An arginine on a strand close to the C-terminus sets the character of this site. It offers positive charge to any binder that approaches, and a histidine, a valine, a phenylalanine and a second arginine sit beside it on the same strand. The target is a bacterial DUF5615 domain-containing protein, and the binder is an antibody Fv made of a heavy-chain and a light-chain variable domain. Structures and outcomes alike are computed, not measured: each verdict on binding reflects how a structure prediction model rated the interface.

Target sequence: MKFLLDANVRHSVGTFLESEGYDVRFLAGTAEHGLSDSDALALATRESRILITNDKDFGQLIFRQKLPHKGVILFRLSEESRASYLGRLKSIVEMYNDRLVDHFVVVTDEHVRFR

Starting design: VH: QVQLQESGPGLVKPSETLSLTCTVSGGSISNDFQSWGWIRQPPGKGLEWIGSIFYDGSTNYNPSLKSRVTISVDTSKNQFSLKMNSMTAADTAVYYCARATLSVPSESEEESSGYGDYWGQGTLVTVSS VL: QSALTQPPSVSGAPGQRVAISCTGSSADIDDDLFAHWYQQLPRTAPKLLIYGNSQRPSGVPDRFSGSQSGTSASLVITGLQPEDEADYFCQSHDLDQNAKVFGTGTKVTVL

Modelled complex:
């Protein structure tokens, strides 16, 4: 699986996924740092990457504007939940594997939902 | 058999801070898939989630209460606690501590959510001048 | 943001069937309800009755059942018994706010 890390997602998410052997593209600190949400989604889609984001506005792009995607993981976590957050991310990626592709997945501190 | 027990004062003056402790026995505050929460119930009314904490100190708060709530954990004492500032008469309630368990979704499950499987007996806190 | 609305009360005679609805508003990313249910006997703490819409924990009689459709969940009690007289609360998660939300509660009276 391939991932695109939205610029405002903590870098440790991406380095964790790399340590698990996944191909990760980071937007933060690159020429693409300032992409609009629709342009970030288009980039992830073009490169067949699951987009990881904290921005719930991607839900509107996908479900109301019907923009194409290859998968999105939306984190709705408290900022204080860093350690348990990576543990849950690992469990979700290991459990669902290729099922994460083409799905919109919402992850909160105590809830996981596939759409 | 996990048991939870609330302790703290039953009477708080307006504008003061509530401080409650929940002591856990028959189990440990040590698991990534469990959260430890505070819920309150005004007399004759419904339940309101205040917030939750994980064993590593990570917290999540009800947005409507977040500005005046602090939850902390002491794993060496197997306890977690609630502080709520600026108490008013509207905060008079029974306060419960509870454990919630979050299962990891199986391959066939598309949803999982934490559920409160163990509750303390509750403690009445009255805010009175 | 979603409120969970329940009827304030329902009643039935012993042996009858009662149903309690729990209805969410469509204010979050996905408005399908995923509900847990708690029983609160008089002057006691809530007790988990149903989780994940329909799953019964060990020790809960099979006369209690749960279901979900769209923004609504339902708790059904068949073979109503005097000890079922209690308050019943649904609970779900607001995905947008990352917050737990309880329903308004339903008092079951056994006639």
């Amino acid at each position: 699986m391939k991932f695109l890390l939205d610029a405002n997602v903590r870098h440790s998410v991406g380095t964790f996924l790399e340590s698990e052997g996944y191909d990760v593209r980071f937007l933060a600190g690159t020429a693409e740092h300032g992409l609009s949400d629709s342009d970030a989604l288009a980039l992830a889609t073009r490169e067949s990457r699951i987009l990881i984001t904290n921005d719930k506005d991607f839900g509107q792009l996908i479900f109301r504007q019907k923009l194409p995607h290859k998968g999105v993981i939306l984190f709705r976590l408290s900022e204080e939940s860093r350690a348990s957050y990576l543990g849950r991310l690992k469990s979700i990626v290991e459990m669902y594997n290729d099922r994460l592709v083409d799905h919109f997945v919402v992850v909160t501190d105590e809830h996981v939902r596939f759409r | 058999q996990v048991q939870l027990q609330e302790s703290g004062p039953g009477l708080v003056k307006p504008s003061e801070t509530l401080s409650l402790t929940c002591t856990v026995s028959g189990g440990s505050i040590s698991n990534d898939f469990q959260s430890w929460g505070w819920i309150r119930q005004p007399p004759g009314k419904g339940l309101e989630w205040i917030g939750s904490i994980f064993y590593d100190g990570s917290t999540n708060y009800n947005p409507s209460l977040k500005s005046r709530v602090t939850i902390s954990v002491d794993t060496s004492k197997n306890q977690f606690s609630l502080k709520m500032n600026s108490m008013t008469a509207a905060d008079t309630a029974v306060y419960y501590c509870a454990r919630a368990t979050l299962s990891v979704p199986s391959e066939s499950e598309e949803e999982s959510s934490g559920y409160g499987d163990y509750w303390g007996q509750g403690t009445l806190v009255t805010v009175s001048s | 943001q979603s409120a969970l609305t329940q009827p304030p009360s329902v009643s039935g005679a012993p042996g009858q069937r009662v149903a309690i609805s729990c209805t969410g508003s469509s204010a979050d990313i996905d408005d399908d309800l995923f509900a847990h249910w708690y029983q609160q006997l008089p002057r006691t703490a809530p007790k988990l009755l149903i989780y994940g819409n329909s799953q019964r924990p060990s020790g809960v009689p099979d006369r209690f059942s749960g279901s979900q459709s769209g923004t609504s969940a339902s708790l059904v009690i068949t073979g109503l018994q005097p000890e079922d007289e209690a308050d019943y609360f649904c609970q779900s998660h607001d995905l947008d706010q990352n917050a737990k939300v309880f329903g308004t509660g339903t008092k079951v009276t056994v006639l």

Antibody residues are numbered sequentially along each chain. The strand arginine is target Arg113, flanked by Val112 and Phe114, with His111 and Arg115 close by. Around it lie a loop with Thr108, Asp109 and Glu110, another loop containing Arg76 and Ser78, and helices that present Arg88, Met95, Tyr96 and Arg99. In the starting design, heavy-chain Glu111 forms a salt bridge with target Arg113 and light-chain Asp30 forms one with target Arg115. Light-chain Lys100 pairs with target Glu110.

## Heavy-chain p.Ser35His with p.Ser52His

This design joins two edits, heavy-chain p.Ser35His in CDR-H1 and heavy-chain p.Ser52His nearby. Together they are predicted to be strongly deleterious, so the starting design remains the running best. Ser35 hydrogen-bonds to target Glu110, while Ser52 only grazes that residue. With both histidines in place, the model finds no pose that can be trusted, so there are no new contacts to read. Two much larger side chains may crowd the space near Glu110, but the pair cannot show which edit matters more.

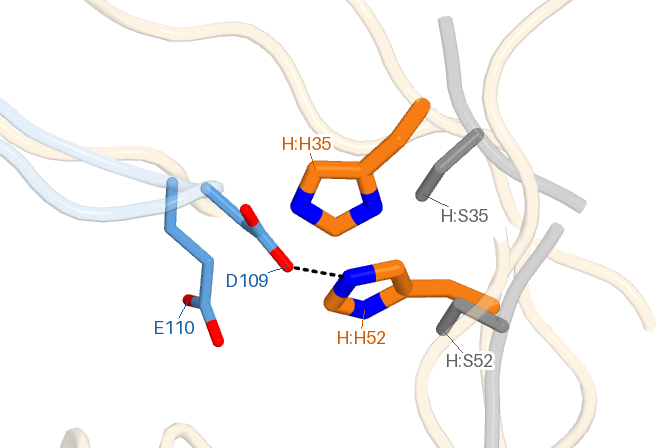
Close-up of heavy-chain p.Ser35His and p.Ser52His near target Asp109 and Glu110, with the old side chains in gray, the new ones in orange and the target's residues in blue. Dashes in these pictures mark polar contacts in a single prediction; the description keeps to bonds found in a majority of the models.

## Light-chain p.His93Phe

Light-chain p.His93Phe, in CDR-L3, is predicted to be strongly deleterious and is not kept. His93 hydrogen-bonds to target Thr108 and rests against Thr108 and His111. The phenylalanine variant yields no reliable pose. Its side chain is nonpolar and cannot hydrogen-bond as histidine does, which probably suits these polar neighbors poorly.

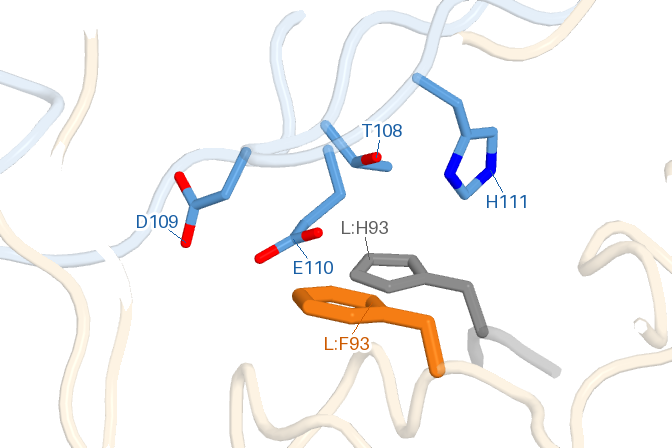
Close-up of light-chain p.His93Phe with target Thr108, Asp109, Glu110 and His111.

## Light-chain p.Asn98Ser

Light-chain p.Asn98Ser, also in CDR-L3, is predicted to be neutral, and the running best stays as it was. The Asn98 side chain hydrogen-bonds to the backbone of target Arg76 and Asp109 and to the Asp109 side chain, and it touches Arg76, Thr108 and Asp109. Ser98 gives up Arg76 but keeps its hydrogen bonds to Asp109 and its contact with Thr108. That retained polar link may explain the small effect. Elsewhere, heavy-chain Asp32 gains a salt bridge with target Lys90, while heavy-chain Glu110 loses its own with target Arg99.

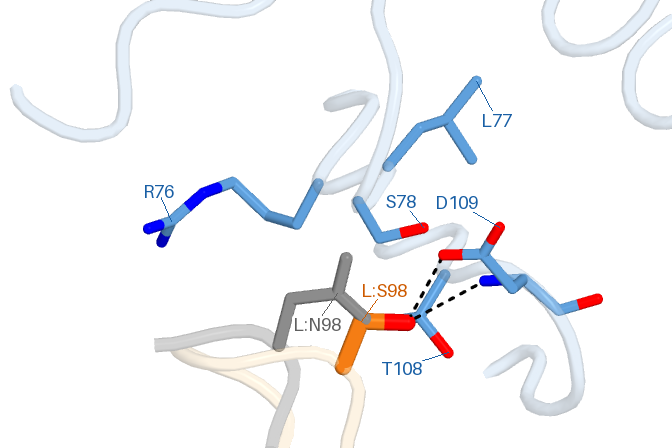
Close-up of light-chain p.Asn98Ser with target Arg76, Leu77, Ser78, Thr108 and Asp109.

## Light-chain p.Ile29Tyr

The edit light-chain p.Ile29Tyr, in CDR-L1, is predicted to be strongly beneficial, and this design becomes the running best. Ile29 makes no lasting contact with the target. Tyr29 lies against target Gly59, Phe63, Leu74, Phe104 and Val106, and its backbone hydrogen-bonds to Arg113. A large aromatic side chain plausibly suits this mostly nonpolar patch, which the isoleucine left unused. The neighboring loop also changes: light-chain Asp31 gains salt bridges with target Arg113 and Arg115, while Asp30 loses its backbone bond to Arg113 and its packing on Arg115.

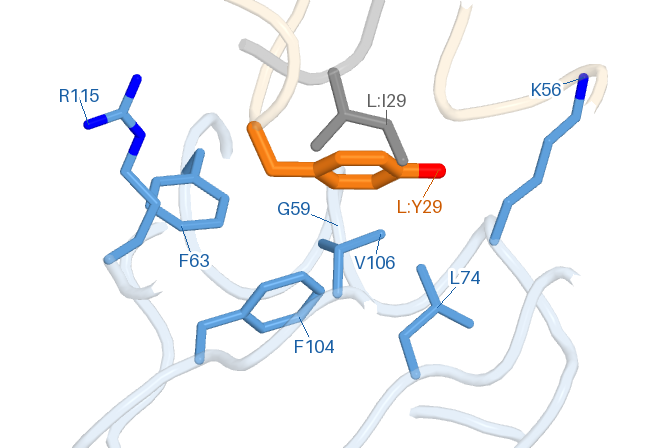
Close-up of light-chain p.Ile29Tyr with target Lys56, Gly59, Phe63, Leu74, Phe104, Val106 and Arg115.

## Light-chain p.His93Phe, now beside Tyr29

Light-chain p.His93Phe returns on the new background and is again predicted to be strongly deleterious; it is not carried forward. Here His93 simply packs against target His111. Phe93 reaches both His111 and Glu110, yet the pose shifts. Heavy-chain Glu107 loses its backbone hydrogen bond to target Arg99, and light-chain Asp28 loses a salt bridge with target Arg64. More contact at the edited position does not help, and a nonpolar ring next to charged Glu110 is a likely mismatch.

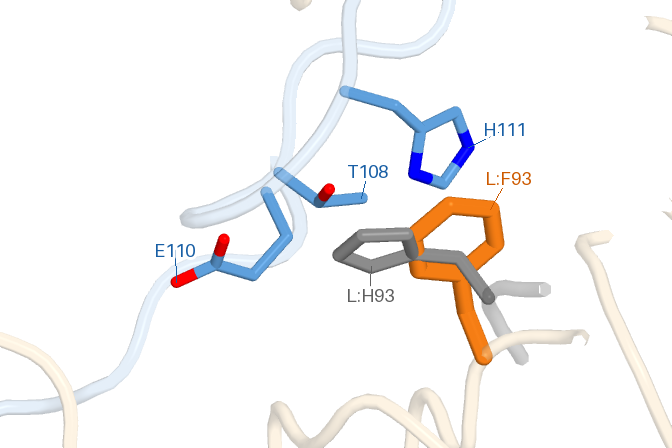
Close-up of light-chain p.His93Phe in the Tyr29 background with target Thr108, Glu110 and His111.

## Heavy-chain p.Phe54Lys with light-chain p.Asn98Arg

Heavy-chain p.Phe54Lys and light-chain p.Asn98Arg are tried together. The combination is predicted to be strongly deleterious, leaving the running best in place. Phe54, in CDR-H2, packs on target Asp109, and Asn98 holds its polar contacts with Arg76, Thr108 and Asp109. No dependable pose emerges for the double variant. Arginine at light-chain position 98 would put positive charge near target Arg76, a possible source of repulsion, but the result cannot be assigned to either edit.

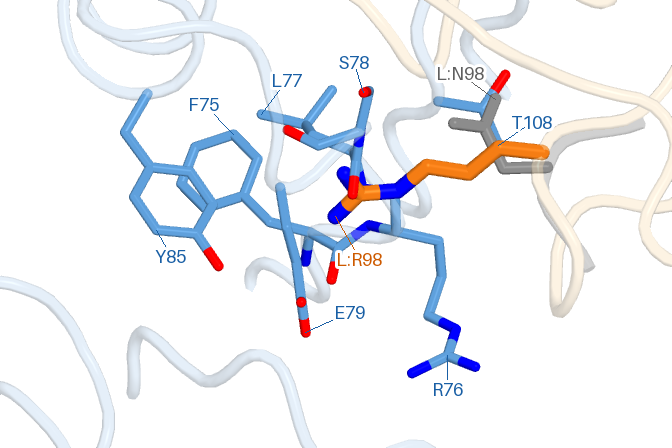
Close-up of light-chain p.Asn98Arg, laid onto the earlier design's pose, with target Phe75, Arg76, Leu77, Ser78, Glu79, Tyr85 and Thr108.

## Heavy-chain p.Asn60Asp with p.Leu102Met

This design pairs heavy-chain p.Asn60Asp in CDR-H2 with heavy-chain p.Leu102Met in CDR-H3. It is predicted to be strongly deleterious and is set aside. Asn60 packs on target Asp109 and Leu102 on target Glu110, but the variant's own contacts cannot be judged because its modelled pose is unreliable. Aspartate at position 60 would face target Asp109 with like charge, which may contribute. The leucine-to-methionine change is not tested separately here.

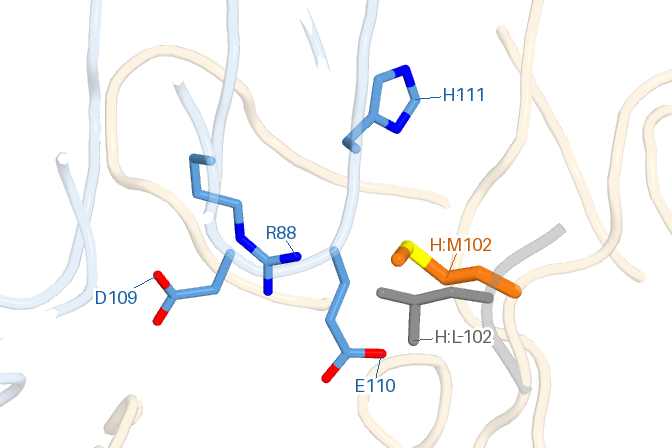
Close-up of heavy-chain p.Leu102Met, laid onto the earlier design's pose, with target Arg88, Asp109, Glu110 and His111.

## Heavy-chain p.Glu110Asn with light-chain p.Leu95Ile

Heavy-chain p.Glu110Asn combined with light-chain p.Leu95Ile is predicted to be deleterious, and the running best is unchanged. The binder's Glu110 has a salt bridge with target Arg99 and a backbone pairing with target Phe114. Asn110 keeps the pairing but has only a hydrogen bond to Arg99. Ile95 still packs on target Val106 and His111 but loses Arg113. Removing negative charge opposite Arg99 is a reasonable suspect, though the two edits remain unseparated.

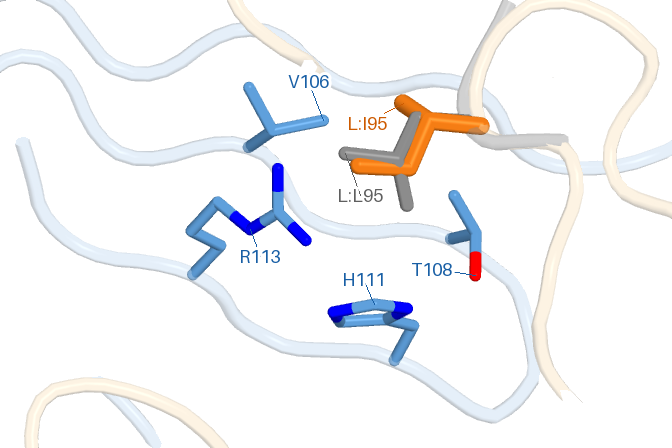
Close-up of light-chain p.Leu95Ile with target Val106, Thr108, His111 and Arg113.

## Light-chain p.Leu95Tyr

At the same light-chain position, p.Leu95Tyr is predicted to be strongly deleterious, so Leu95 stays. That leucine packs on target Val106, His111 and Arg113. With tyrosine there, the model cannot place the binder with confidence. The larger, more polar side chain may not fit the space that leucine fills.

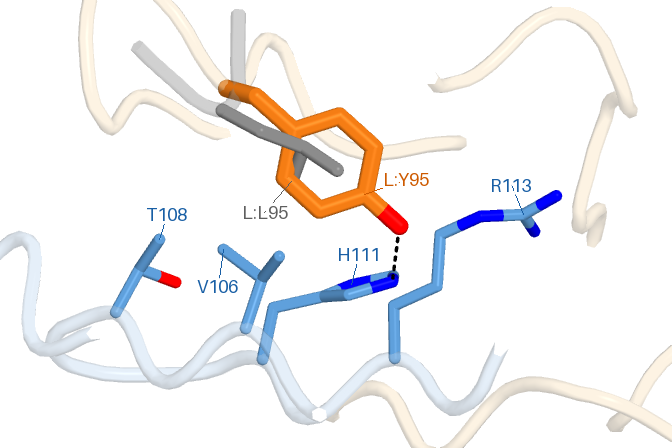
Close-up of light-chain p.Leu95Tyr with target Val106, Thr108, His111 and Arg113.

## Heavy-chain p.Leu102Ala

Trimming a CDR-H3 side chain, heavy-chain p.Leu102Ala is predicted to be neutral and is not adopted. Leu102 packs on target Glu110, and so does Ala102. Heavy-chain Pro105 also gains a backbone hydrogen bond to target Tyr96. The extra bulk of leucine seems to matter little beside a charged residue.

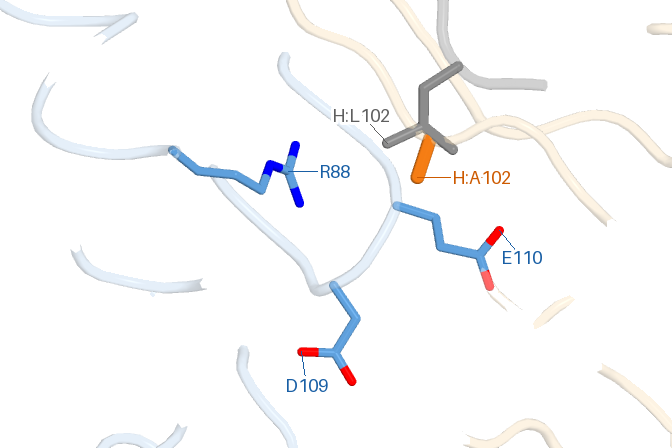
Close-up of heavy-chain p.Leu102Ala with target Arg88, Asp109 and Glu110.

## Heavy-chain p.Leu102Asn with p.Ser112Asp

Heavy-chain p.Leu102Asn and p.Ser112Asp, both in CDR-H3, enter together and are predicted to be strongly deleterious. The running best does not change. Leu102 starts on target Glu110, and Ser112 pairs backbone to backbone with target Val112. In the variant the binder adopts a different pose, and neither position keeps a steady contact. A charged side chain at position 112 may disturb the pairing beside nonpolar Val112, but the design does not isolate that edit.

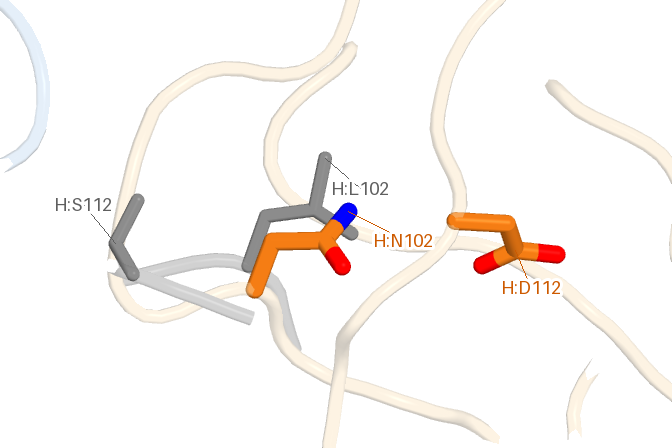
Close-up of heavy-chain p.Leu102Asn and p.Ser112Asp, with the old binder laid onto the new pose and no target residue close enough to be drawn.

## Light-chain p.Leu33Tyr

Light-chain p.Leu33Tyr, in CDR-L1, is predicted to be strongly deleterious and is dropped. Leu33 makes only marginal contact with target Arg113, and the tyrosine variant gives no trustworthy pose. The contacts therefore do not explain the size of the loss. Tyrosine's added bulk may be hard to accommodate here.

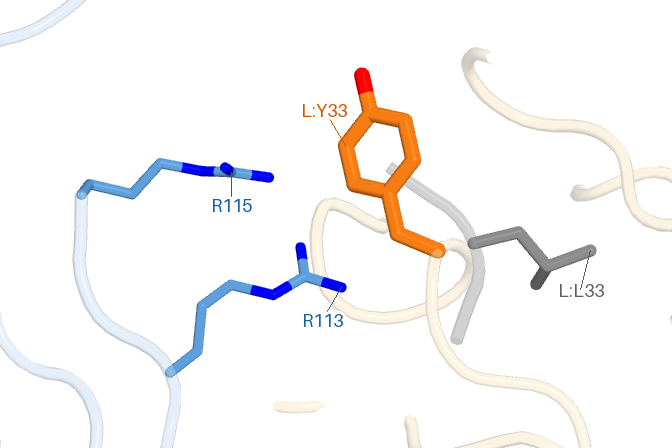
Close-up of light-chain p.Leu33Tyr, laid onto the earlier design's pose, with target Arg113 and Arg115.

## Heavy-chain p.Ser108His with light-chain p.Asp96Asn

Heavy-chain p.Ser108His and light-chain p.Asp96Asn, taken together, are predicted to be neutral; neither is carried forward. Ser108 has a marginal contact with target Arg99, which His108 lacks. Asp96 packs on target Lys56 and forms a backbone hydrogen bond to Arg76, and Asn96 keeps that bond while losing Lys56. The surviving bond does not come from the side chain, which may be why the change costs little. Small opposing effects could also be hidden in the pair.

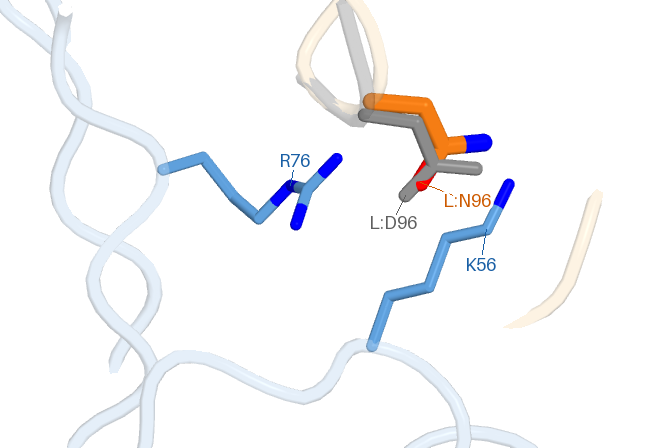
Close-up of light-chain p.Asp96Asn with target Lys56 and Arg76.

## Heavy-chain p.Glu109Phe

Heavy-chain p.Glu109Phe, in CDR-H3, is predicted to be strongly deleterious, and Glu109 is retained. This glutamate lies at the edge of target Tyr96 and Arg99 with little direct contact. Phe109 has no steady contact, the pose shifts, and light-chain Asn98 loses its hydrogen bond to the backbone of target Arg76. Replacing negative charge near Arg99 with a nonpolar ring is a plausible cause.

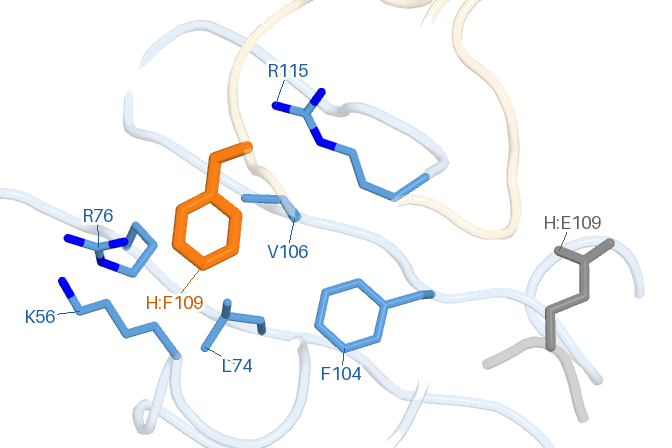
Close-up of heavy-chain p.Glu109Phe, with the old binder laid onto the new pose, and target Lys56, Leu74, Arg76, Phe104, Val106 and Arg115.

## Heavy-chain p.Glu111Asp with p.Gly114Phe

Heavy-chain p.Glu111Asp and p.Gly114Phe, both in CDR-H3, are predicted to be beneficial as a pair, and both pass into the new running best. Glu111 hydrogen-bonds to target His111 and forms a salt bridge with Arg113. Asp111 keeps both interactions, adds a salt bridge with Arg115, and its side chain hydrogen-bonds to the backbone of Phe114. The binder's Phe114 preserves the glycine's backbone pairing with target Glu110 and adds packing there. Negative charge shared between two arginines probably helps, but the gain belongs to the pair.

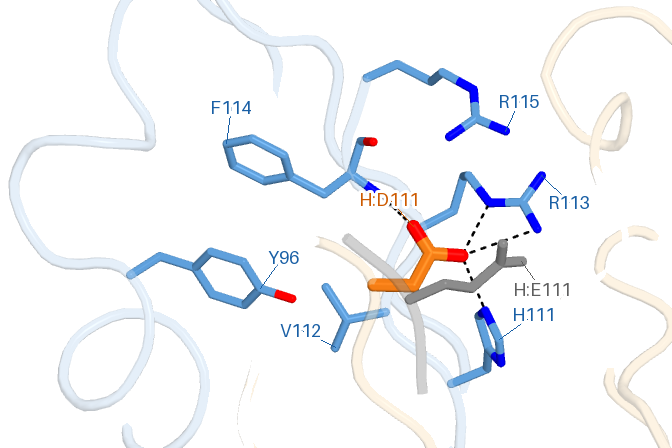
Close-up of heavy-chain p.Glu111Asp with target Tyr96, His111, Val112, Arg113, Phe114 and Arg115.

## Light-chain p.Asp31Gly with p.Leu95Ile

Light-chain p.Asp31Gly joins light-chain p.Leu95Ile in this design. The pair is predicted to be beneficial, and both edits are carried into the running best. The direct contacts do not explain why: Asp31 has salt bridges with target Arg113 and Arg115 that Gly31 cannot make, and Ile95 keeps Arg113 but loses His111. On the heavy chain, Asp32 gains packing on target Gly87 and a backbone hydrogen bond to Ser91, which Phe33 also touches. Since heavy-chain Asp111 already brings negative charge to the arginines, Asp31 may be dispensable.

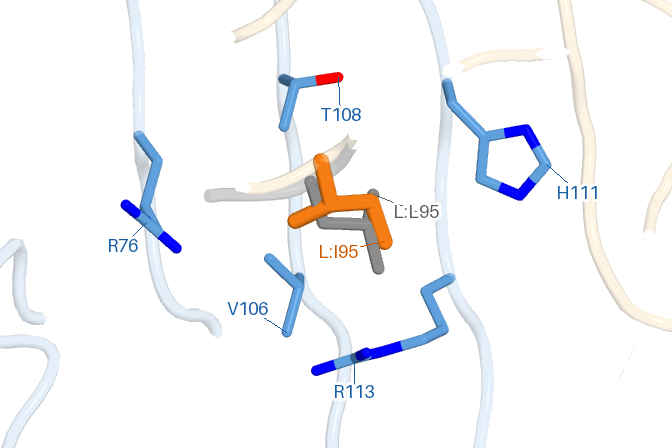
Close-up of light-chain p.Leu95Ile with target Arg76, Val106, Thr108, His111 and Arg113.

## Heavy-chain p.Ser112Thr

Heavy-chain p.Ser112Thr is predicted to be deleterious, so Ser112 remains. The serine's backbone bonds to target Tyr96 and His111 and pairs with Val112; its side chain also hydrogen-bonds to Tyr96 and packs on Val112. Thr112 keeps the backbone links to His111 and Val112 but merely packs on Tyr96, losing both hydrogen bonds there. Even a slightly larger side chain may be too much in this close pairing.

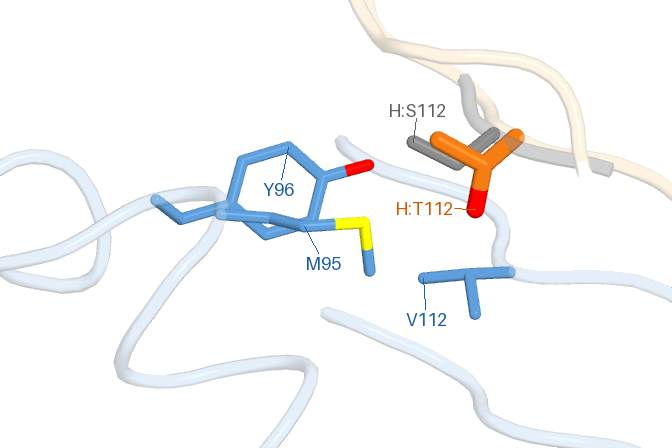
Close-up of heavy-chain p.Ser112Thr with target Met95, Tyr96 and Val112.

## The best design and what this target wants

The overall best is the design that brought in Gly31 and Ile95. It also carries light-chain Tyr29 and heavy-chain Asp111 and Phe114, and it is predicted to be far better than the start.

Final design: VH: QVQLQESGPGLVKPSETLSLTCTVSGGSISNDFQSWGWIRQPPGKGLEWIGSIFYDGSTNYNPSLKSRVTISVDTSKNQFSLKMNSMTAADTAVYYCARATLSVPSESEEDSSFYGDYWGQGTLVTVSS VL: QSALTQPPSVSGAPGQRVAISCTGSSADYDGDLFAHWYQQLPRTAPKLLIYGNSQRPSGVPDRFSGSQSGTSASLVITGLQPEDEADYFCQSHDIDQNAKVFGTGTKVTVL

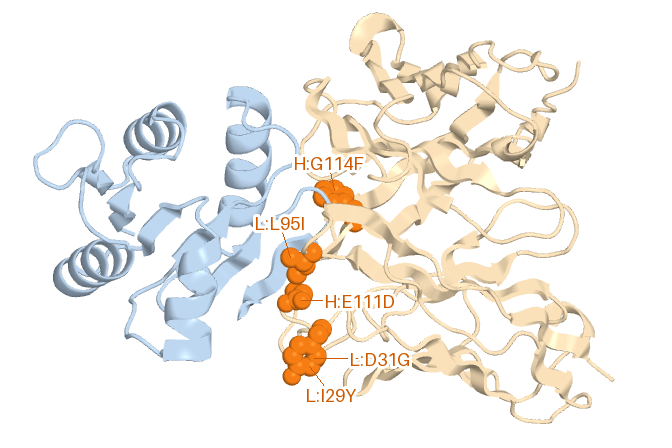
The whole final complex, with the target in pale blue, the binder in pale orange and the side chains that differ from the start as orange spheres.

The predictions favor meeting the target's positive charge with acidic side chains. In the final model, heavy-chain Asp111 pairs with target Arg115, light-chain Asp30 with Arg113 and Arg115, heavy-chain Asp32 with Arg88, and light-chain Asp96 with Arg76. Not every acid is essential: Asp31 could go in a beneficial pair, and Asp96 could become asparagine in a neutral one. Heavy-chain Glu109 is best left alone, and Glu110 probably is too, though its only test included a second edit.

The clearest single gain comes from an aromatic side chain at light-chain position 29, over the nonpolar patch around Phe63, Leu74 and Phe104. Aromatics are not welcome everywhere. Light-chain position 93 favors histidine over phenylalanine on both backgrounds tested, and position 33 favors leucine over tyrosine. Position 95 favors an aliphatic side chain: tyrosine fails there, while isoleucine appears in one losing pair and one winning pair.

Where the heavy chain pairs with the target strand, small is safer. Ser112 outperforms threonine, and aspartate there belongs to a failed pair. At heavy-chain position 102, alanine is tolerated, so leucine's size is not critical; methionine and asparagine were tried only alongside other edits. Light-chain position 98 favors a small polar side chain that can hydrogen-bond to Asp109. Arginine there, like aspartate at heavy-chain position 60, is best avoided until tested alone.